Biochemist: The target is an AMP-binding enzyme from Corynebacterium belfantii: MTQKAYTAGWFHSGDLGYKDEDGYFYIVYHLKDLIITGGENVYPAEVERVIAENDDIFGNAVVGFPDERWGETIVAVVQPRPGATITIGALRAHCERHLARYKLPRHLVVVDEILRNSAGKIDKIGLRRVVEEELTQQAGSAV

The starting antibody Fv, numbered sequentially along each chain, is: VH: QVQLQQSGAELMKPGASVKISCKATGYISPYLAFAWVKQRPGHGLEWIGEIRVRTGATNYNEKFKGKATFTADTSSNTAYMQLSSLTSEDSAVYYCARVQLSVGSLDYWGQGTTLTVSS VL: DIQMTQTTSSLSASLGDRVTISCRASQDISLDLNWYQQKPDGTVKLLIYYTSNLQSGVPSRFSGSGSGTDYSLTISNLEQEDIATYFCQQRFKSPATFGGGTKLEIK

The two are predicted to dock like this:
């Protein structure tokens, strides 16, 4: 597969994307989903793409969650494939090979299905509620 | 805030089967999962495997495949482990524990069930 | 399978001492290491998860550290109630293996 030259930039919608050598625009990151952790910017789609490379994961979504230490913390919401076990340590080890340390999830929430809205898009509002319930019940379980 | 109650001690003969239960009470996450752990005197702790209650999904230690079978009852938040074809090597204390799915730790443990297999 | 080794099977110490219990993995487990306490009556509880995070309700005299293959549980200011056997467990790969345990006794 041939790697194409790309130019990154902002679009009017506030999304981050790139332009390939043929002039087509691609939306890669949504600015409204930006996570600011420890003063660093983290784009969920970048982390989601890395997580999706794990063959034991059927689906995932990455969301920010309020955190006293970091401002926001990174939460990976994961639907494993049937019979697979996913742990935060294994997930972080995989992500660390591809991402800077500050982009690594600090929490993992395992779900049966990644929530989608009526339009078929990932329901990040609903997922944040699931995360809130799970992390509140598991206070002191953060890594 | 979560309590795990296991069924009582069992005395069994070789070749029999036994079913040990583990019931969770208190706050129950919709993603409730149990691990089963074996402890023989002098052998430490062995992870047998895990079950997700709502889906029935299981992950077994290969060493215990064919020996242990997990089931669960969603309506009562109870997990079960059946041990088949019992031998003296199955004599042990068996624990259930809740899996904290975000970090994989076993954050609440049952009191243990003693199984004695003797001829 | 990842083997977890606690080289010290039994340890004696005095009240008030600082005690360190070691755990070594047969491969890098990327901090995915938990510590459990089993009291003489068989009661088991989680102390430390993901190497260094203190479980809610556990006294602050317990701490964990380590990386790669080498991990430690430290108990500062040892108390009578700390008489127990301590187990490490890795969660990096299935099966989630335990160390052999370290029995702590007070002189």
């Amino acid at each position: 597969m041939t790697q194409k030259a790309y130019t990154a930039g902002w679009f009017h919608s506030g999304d981050l994307g790139y332009k390939d050598e043929d002039g087509y625009f691609y939306i890669v990151y949504h600015l409204k989903d930006l996570i600011i952790t420890g003063g660093e910017n983290v784009y969920p789609a970048e982390v989601e793409r890395v997580i999706a490379e794990n063959d034991d994961i059927f689906g995932n979504a990455v969301v920010g969650f309020p955190d006293e230490r970091w401002g926001e913390t990174i939460v990976a919401v994961v639907q494993p494939r049937p019979g697979a076990t996913i742990t935060i340590g294994a997930l972080r080890a995989h992500c660390e090979r591809h991402l800077a340390r500050y982009k690594l999830p600090r929490h993992l929430v395992v779900v049966d299905e990644i929530l989608r809205n009526s339009a078929g898009k990932i329901d990040k509002i609903g997922l944040r509620r699931v995360v809130e319930e799970e992390l509140t019940q598991q206070a002191g379980s953060a890594v | 805030q979560v309590q795990l109650q296991q069924s009582g001690a069992e005395l069994m003969k070789p070749g029999a089967s036994v079913k040990i239960s583990c019931k969770a009470t208190g706050y129950i996450s919709p993603y409730l999962a149990f691990a089963w752990v074996k402890q023989r005197p002098g052998h430490g702790l062995e992870w047998i495997g895990e079950i997700r209650v709502r889906t029935g999904a299981t992950n077994y230690n290969e060493k215990f495949k064919g020996k242990a079978t997990f089931t669960a009852d969603t309506s009562s938040n109870t997990a079960y482990m059946q041990l088949s074809s019992l031998t003296s090597e199955d004599s042990a204390v068996y624990y259930c524990a809740r899996v904290q799915l975000s970090v994989g730790s076993l954050d609440y443990w049952g009191q243990g069930t003693t199984l004695t297999v003797s001829s | 399978d990842i083997q977890m080794t606690q080289t010290t099977s039994s340890l004696s110490a005095s009240l008030g001492d600082r005690v360190t219990i070691s755990c070594r993995a047969s491969q890098d487990i990327s901090l995915d290491l938990n510590w459990y306490q089993q009291k003489p009556d068989g009661t088991v509880k989680l102390l430390i998860y993901y190497t260094s995070n203190l479980q809610s309700g556990v006294p602050s005299r317990f701490s964990g550290s380590g990386s790669g293959t080498d991990y430690s549980l430290t108990i500062s200011n040892l108390e009578q109630e700390d008489i127990a056997t301590y187990f490490c467990q890795q969660r990096f790969k299935s099966p989630a293996t335990f160390g052999g345990g370290t029995k702590l006794e007070i002189k």

Structural biologist: All the structures and binding effects we discuss are computed predictions, not measurements.

Biochemist: Is VH S102->G likely to reinforce the interaction with the target?

Structural biologist: No, it is predicted to undermine it severely. In the parent, this CDR-H3 serine rests against target L108 and hydrogen-bonds to target Q138. With glycine, no reliable binding arrangement emerges. Removing the side chain may both sacrifice those contacts and loosen the loop, so serine stays.

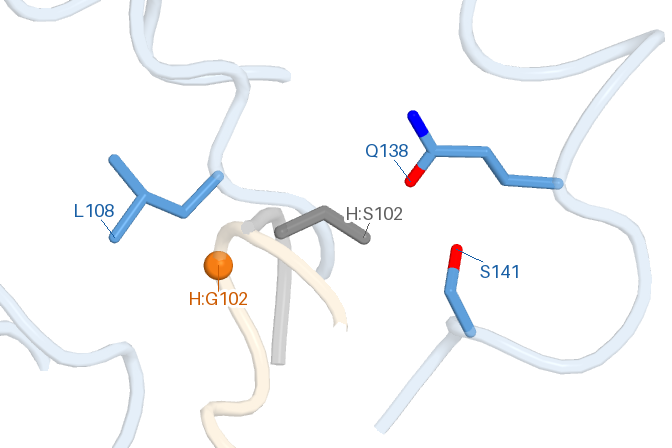
VH S102->G near target L108, Q138 and S141, with the old side chain gray, the new one orange and target residues blue. Each close-up shows one of several predicted models, with close polar atoms joined by dashes; some don't hold up in repeat predictions, and the text doesn't count them.

Biochemist: True or false: relative to the parent, VH Y31->W would favor binding.

Structural biologist: False; it is expected to disfavor binding strongly. The CDR-H1 tyrosine lies against target V111, D112, V130 and E134, a patch mixing hydrophobic and acidic residues. The tryptophan design cannot be placed with confidence, perhaps because the larger ring fits poorly and lacks tyrosine's polar tip.

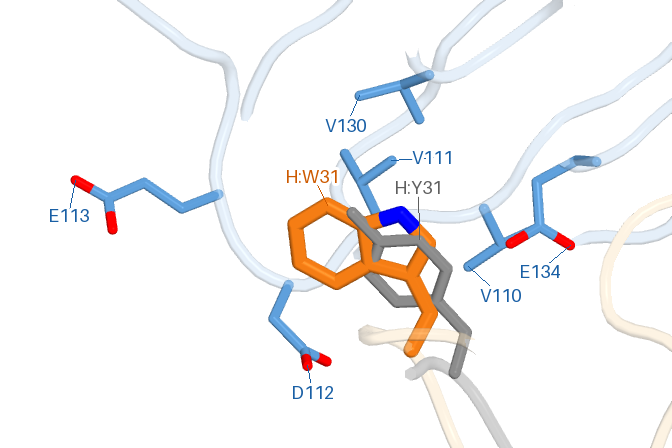
VH Y31->W with target V110, V111, D112, E113, V130 and E134.

Biochemist: What is the expected outcome of VL N53->D?

Structural biologist: Probably much diminished binding. This CDR-L2 asparagine only grazes target A142, yet the aspartate design has no dependable modelled complex. The added negative charge could be responsible, but so slight a contact doesn't explain the loss.

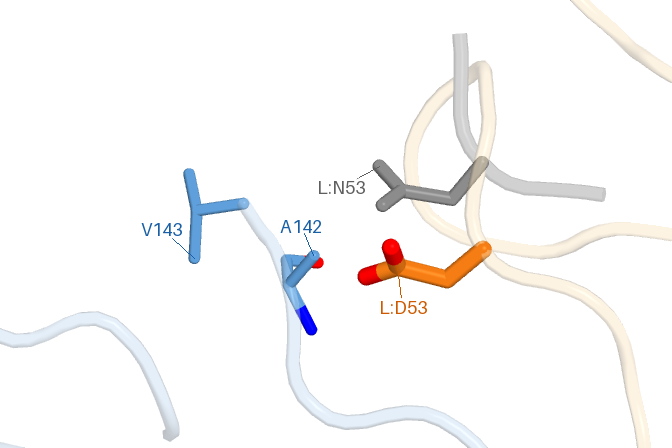
VL N53->D beside target A142 and V143.

Biochemist: Would the antibody bind better or worse after VL L54->E?

Structural biologist: Far worse, by the prediction. The leucine, also in CDR-L2, has no consistent contact with the target, and glutamate leaves the binding mode uncertain. An indirect effect on the loop is possible, though the contacts offer no explanation.

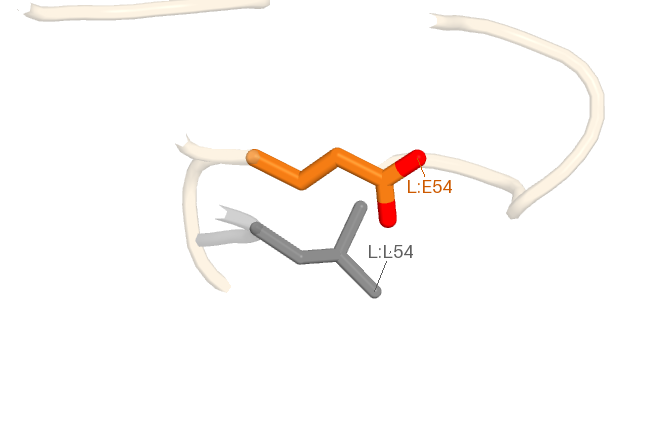
VL L54->E, with no target residue close enough to show.

Biochemist: Compared with the parent, does the VL S30->T design have improved binding?

Structural biologist: No, predicted binding declines sharply. This CDR-L1 serine brushes G89 and A93 on a target helix. Threonine keeps the hydroxyl but adds a methyl group, and the design finds no convincing fit. There may be little room for branching so near the helix.

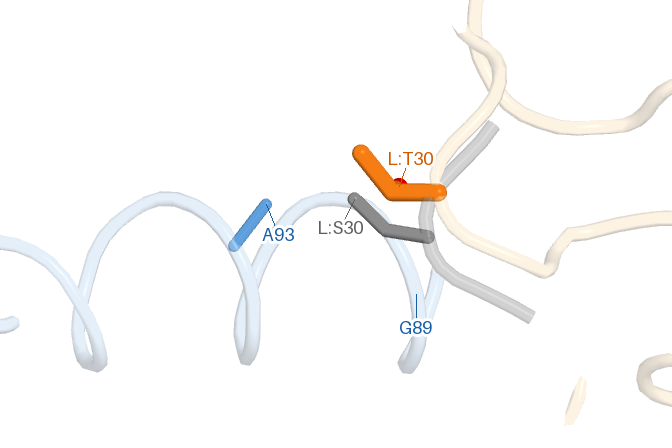
VL S30->T beside target G89 and A93.

Biochemist: Is VH S29->T likely to reinforce the interaction?

Structural biologist: Yes, the computed interaction is stronger, and this design becomes the parent. The CDR-H1 serine hydrogen-bonds to target E134, whereas threonine only skims it. The backbone hydrogen bond from VL R91 to target T87 also disappears, so the contacts don't account for the gain. The branched side chain might favor a useful loop shape.

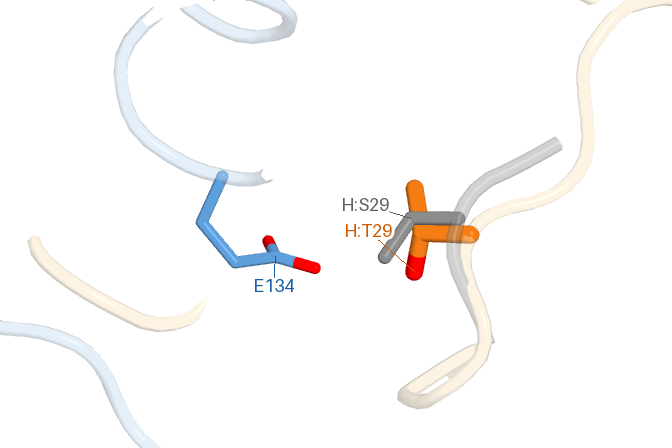
VH S29->T next to target E134.

Biochemist: True or false: on this new parent, VH Y108->L would favor binding.

Structural biologist: False; modelled binding is much weaker. Neither tyrosine nor leucine at this CDR-H3 position keeps a steady contact with the target. The ring may support the loop or the pairing of VH with VL, but that is conjecture.

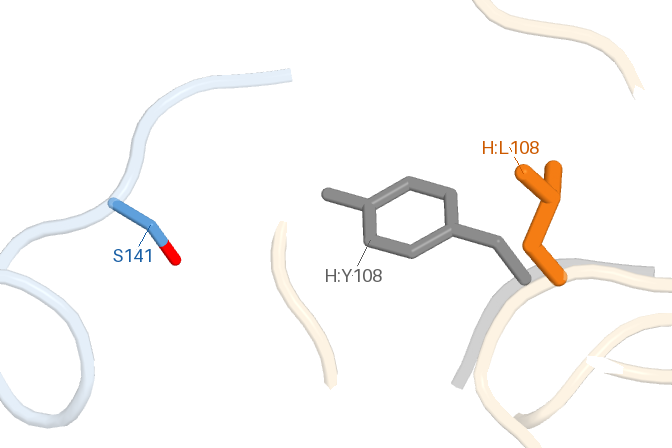
VH Y108->L near target S141.

Biochemist: What should we expect from VH Y27->F?

Structural biologist: A large predicted drop in binding. In the parent, this CDR-H1 tyrosine both leans on target Q137 and hydrogen-bonds to it. Phenylalanine retains the ring without the hydroxyl, and the complex becomes poorly defined, which suggests that the polar contact matters.

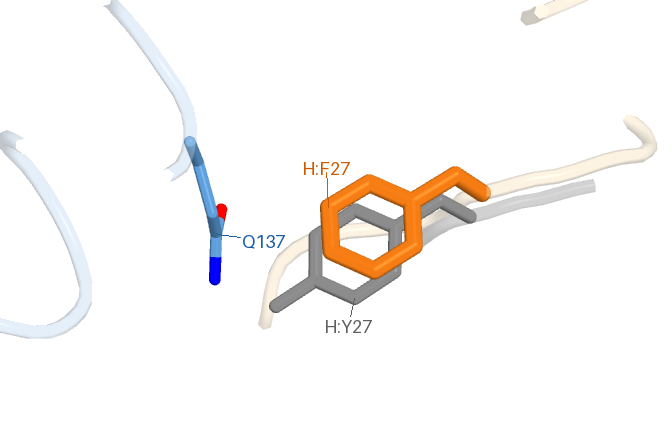
VH Y27->F beside target Q137.

Biochemist: Would binding be better or worse after VL S30->Q?

Structural biologist: Much worse, as modelled. Serine's light touch on target G89 and A93 gives way to a design with no trustworthy placement. Both threonine and glutamine are polar and larger than serine, so small size seems to be what suits this spot.

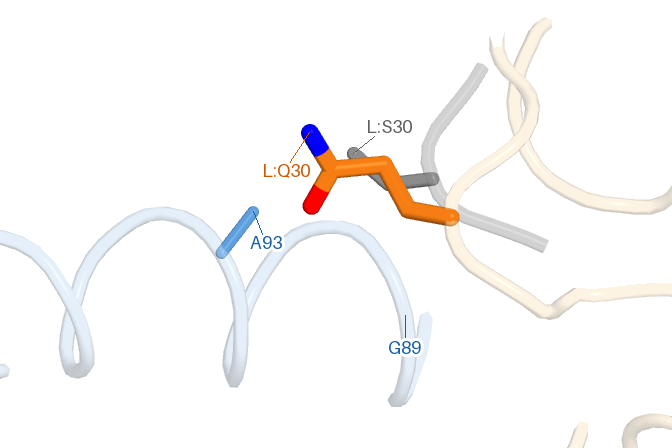
VL S30->Q with target G89 and A93.

Biochemist: Does the VL Y50->F design improve on the parent?

Structural biologist: No, computed binding falls steeply. This CDR-L2 tyrosine sits against target I88 and G89. Phenylalanine could in principle pack similarly, yet no clear binding mode appears. The hydroxyl seems important, although the parent shows no hydrogen bond from it to the target that would explain why.

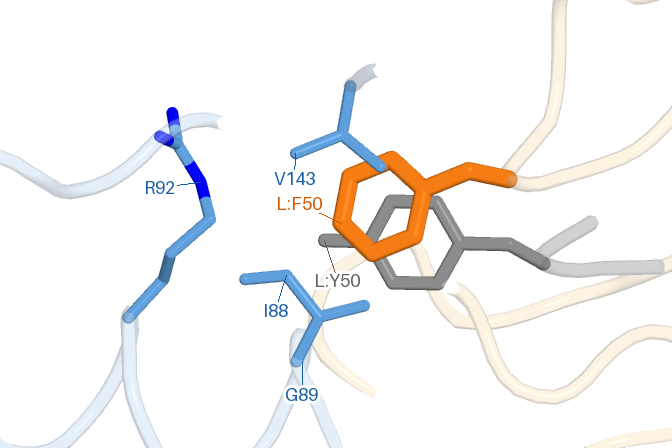
VL Y50->F with target I88, G89, R92 and V143.

Biochemist: Is the interaction likely to be reinforced by VH Y31->R?

Structural biologist: Yes, it is predicted to be reinforced, and the mutation joins VH T29 in the parent. Tyrosine packs against target V111, D112, V130 and E134. Arginine keeps the contact with target V111, hydrogen-bonds to the backbone of target V110 and forms a salt bridge with target E134. Its aliphatic stem and positive tip plausibly suit this partly hydrophobic, partly acidic patch. The VL R91 backbone also regains its hydrogen bond to target T87.

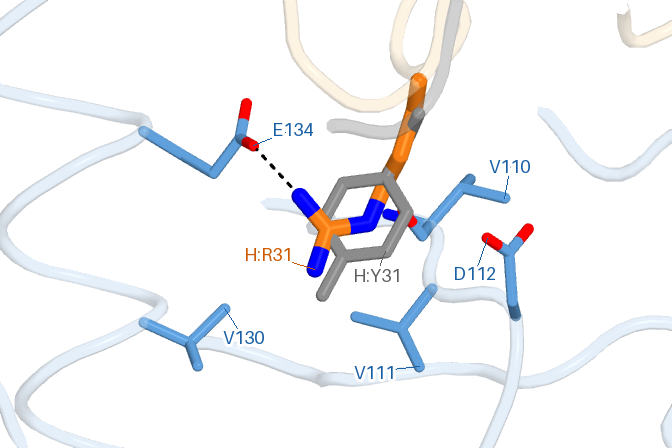
VH Y31->R among target V110, V111, D112, V130 and E134.

Biochemist: True or false: VH R31->F would now favor binding.

Structural biologist: False; it is expected to weaken binding greatly. Phenylalanine can supply neither arginine's salt bridge to target E134 nor its hydrogen bond to the target V110 backbone, and the design lacks a credible bound structure. Taken together, the residues tried here suggest that a polar tip counts for more than aromatic bulk.

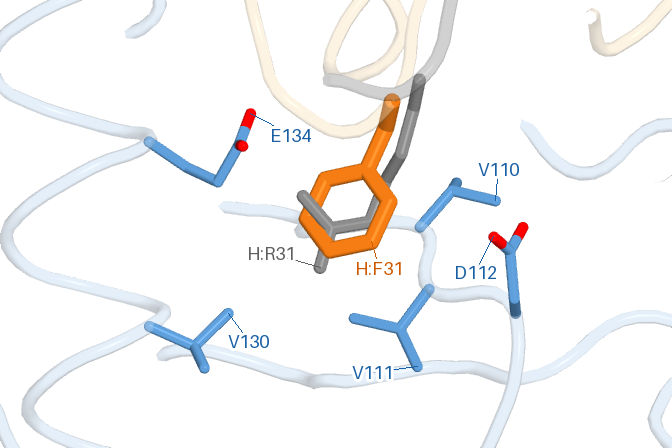
VH R31->F among target V110, V111, D112, V130 and E134.

Biochemist: What is the expected outcome of VH T55->H?

Structural biologist: Probably far weaker binding. Both side chains at this CDR-H2 position contact target D112. With histidine, however, neighboring VH R54 loses its salt bridge to that aspartate, and VL F92 loses contact with target G89. VH V103 gains packing against target I88, apparently too little to compensate. The larger ring may disturb the charge pairing next door.

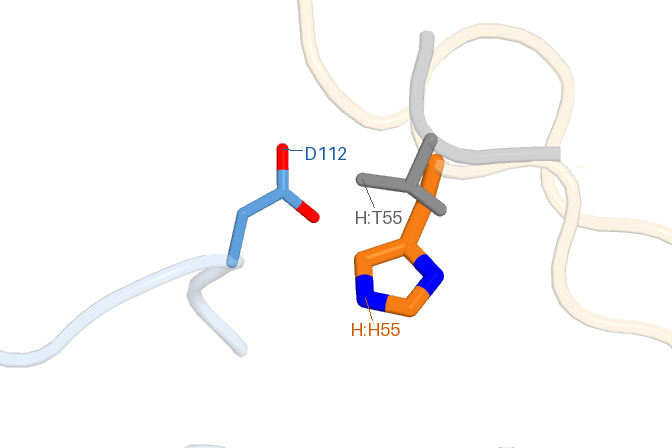
VH T55->H beside target D112.

Biochemist: Would the antibody bind better or worse with VL Y50->E?

Structural biologist: Far worse, according to the prediction. The ring that covers target I88 and G89 is gone, and the antibody's position on the target becomes doubtful. A carboxylate is probably a poor partner for that nonpolar surface. Since phenylalanine also fares badly, the position seems to need both ring and hydroxyl.

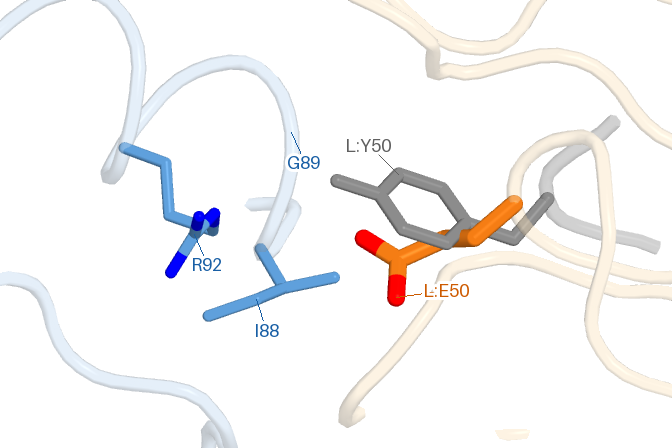
VL Y50->E with target I88, G89 and R92.

Biochemist: Compared with the parent, does the VL R91->H design have improved binding?

Structural biologist: Yes, predicted binding improves greatly, and this design becomes the parent. The CDR-L3 arginine uses its backbone to hydrogen-bond to target T87; histidine instead settles against target T85. Elsewhere, VH E50 gains a hydrogen bond to target T85, and VH R31 adds packing against target E134. The compact ring may let both chains seat more snugly.

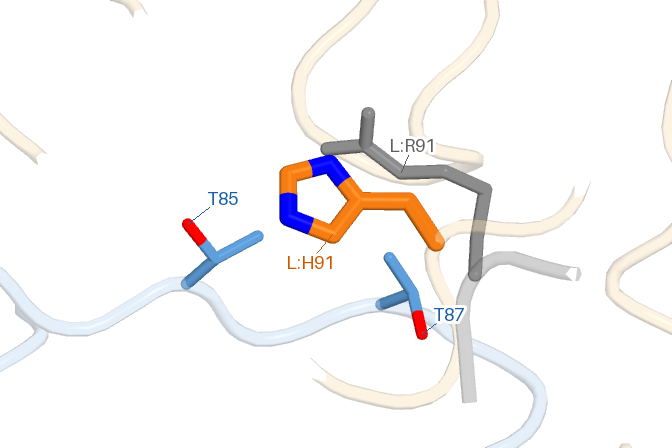
VL R91->H beside target T85 and T87.

Biochemist: Is VH V53->I likely to reinforce the interaction?

Structural biologist: No, the modelled interaction is about the same, so valine stays. Neither residue at this CDR-H2 position engages the target consistently, which fits an extra methylene group making little difference.

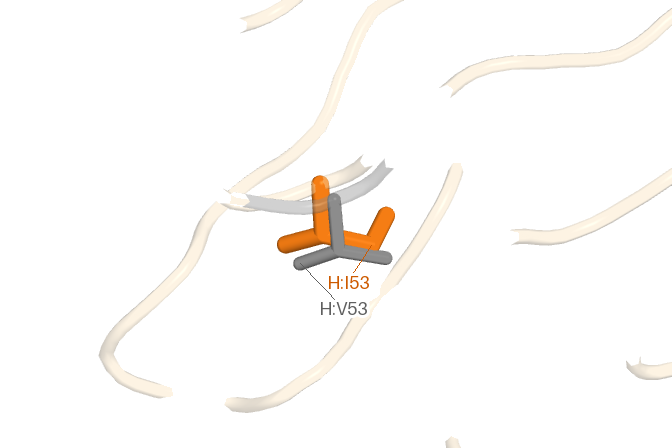
VH V53->I, with no target residue near enough to show.

Biochemist: Which design comes out best overall?

Structural biologist: The one carrying VH S29->T, VH Y31->R and VL R91->H. It is predicted to bind far better than the starting antibody, with a confidently modelled interface. Its sequence is: VH: QVQLQQSGAELMKPGASVKISCKATGYITPRLAFAWVKQRPGHGLEWIGEIRVRTGATNYNEKFKGKATFTADTSSNTAYMQLSSLTSEDSAVYYCARVQLSVGSLDYWGQGTTLTVSS VL: DIQMTQTTSSLSASLGDRVTISCRASQDISLDLNWYQQKPDGTVKLLIYYTSNLQSGVPSRFSGSGSGTDYSLTISNLEQEDIATYFCQQHFKSPATFGGGTKLEIK

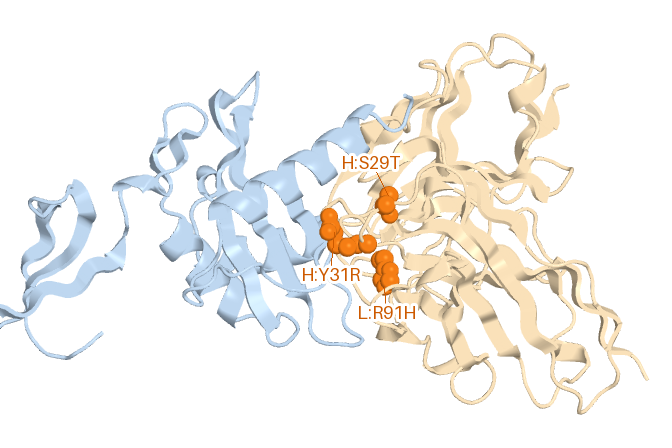
The whole final complex, with the target pale blue, the antibody pale orange and the side chains that differ from the start as orange spheres.

Biochemist: So what does this target want from a binder?

Structural biologist: The predictions favor positive side chains facing its acidic residues. VH R31 pairs with target E134, while VH R52 and R54 pair with target D112, beside a compact VH T55. Nearby, VH L101 supplies hydrophobic packing against target V110, and VH Y27 offers target Q137 both a ring and a hydrogen bond. VH S102 touches target L108 and makes a backbone-to-backbone hydrogen bond with target I88. Threonine is preferred to serine at VH 29, for reasons the contacts leave open.

Around target T85, they favor a compact ring at VL H91, with hydrogen bonds from VH E50 and N59. VL D32 hydrogen-bonds to target T87 and to the backbone of target G89 and A90. Aromatic VL Y50 and F92 cover that helix, alongside a small VL S30.

They argue against removing the hydroxyl at VH 27, VH 102 or VL 50, putting tryptophan or phenylalanine at VH 31, enlarging VL 30 or VH 55, and introducing acidic residues at VL 50, 53 or 54. They also favor keeping VH Y108 and VL L54: even a residue with no steady target contact can be costly to replace.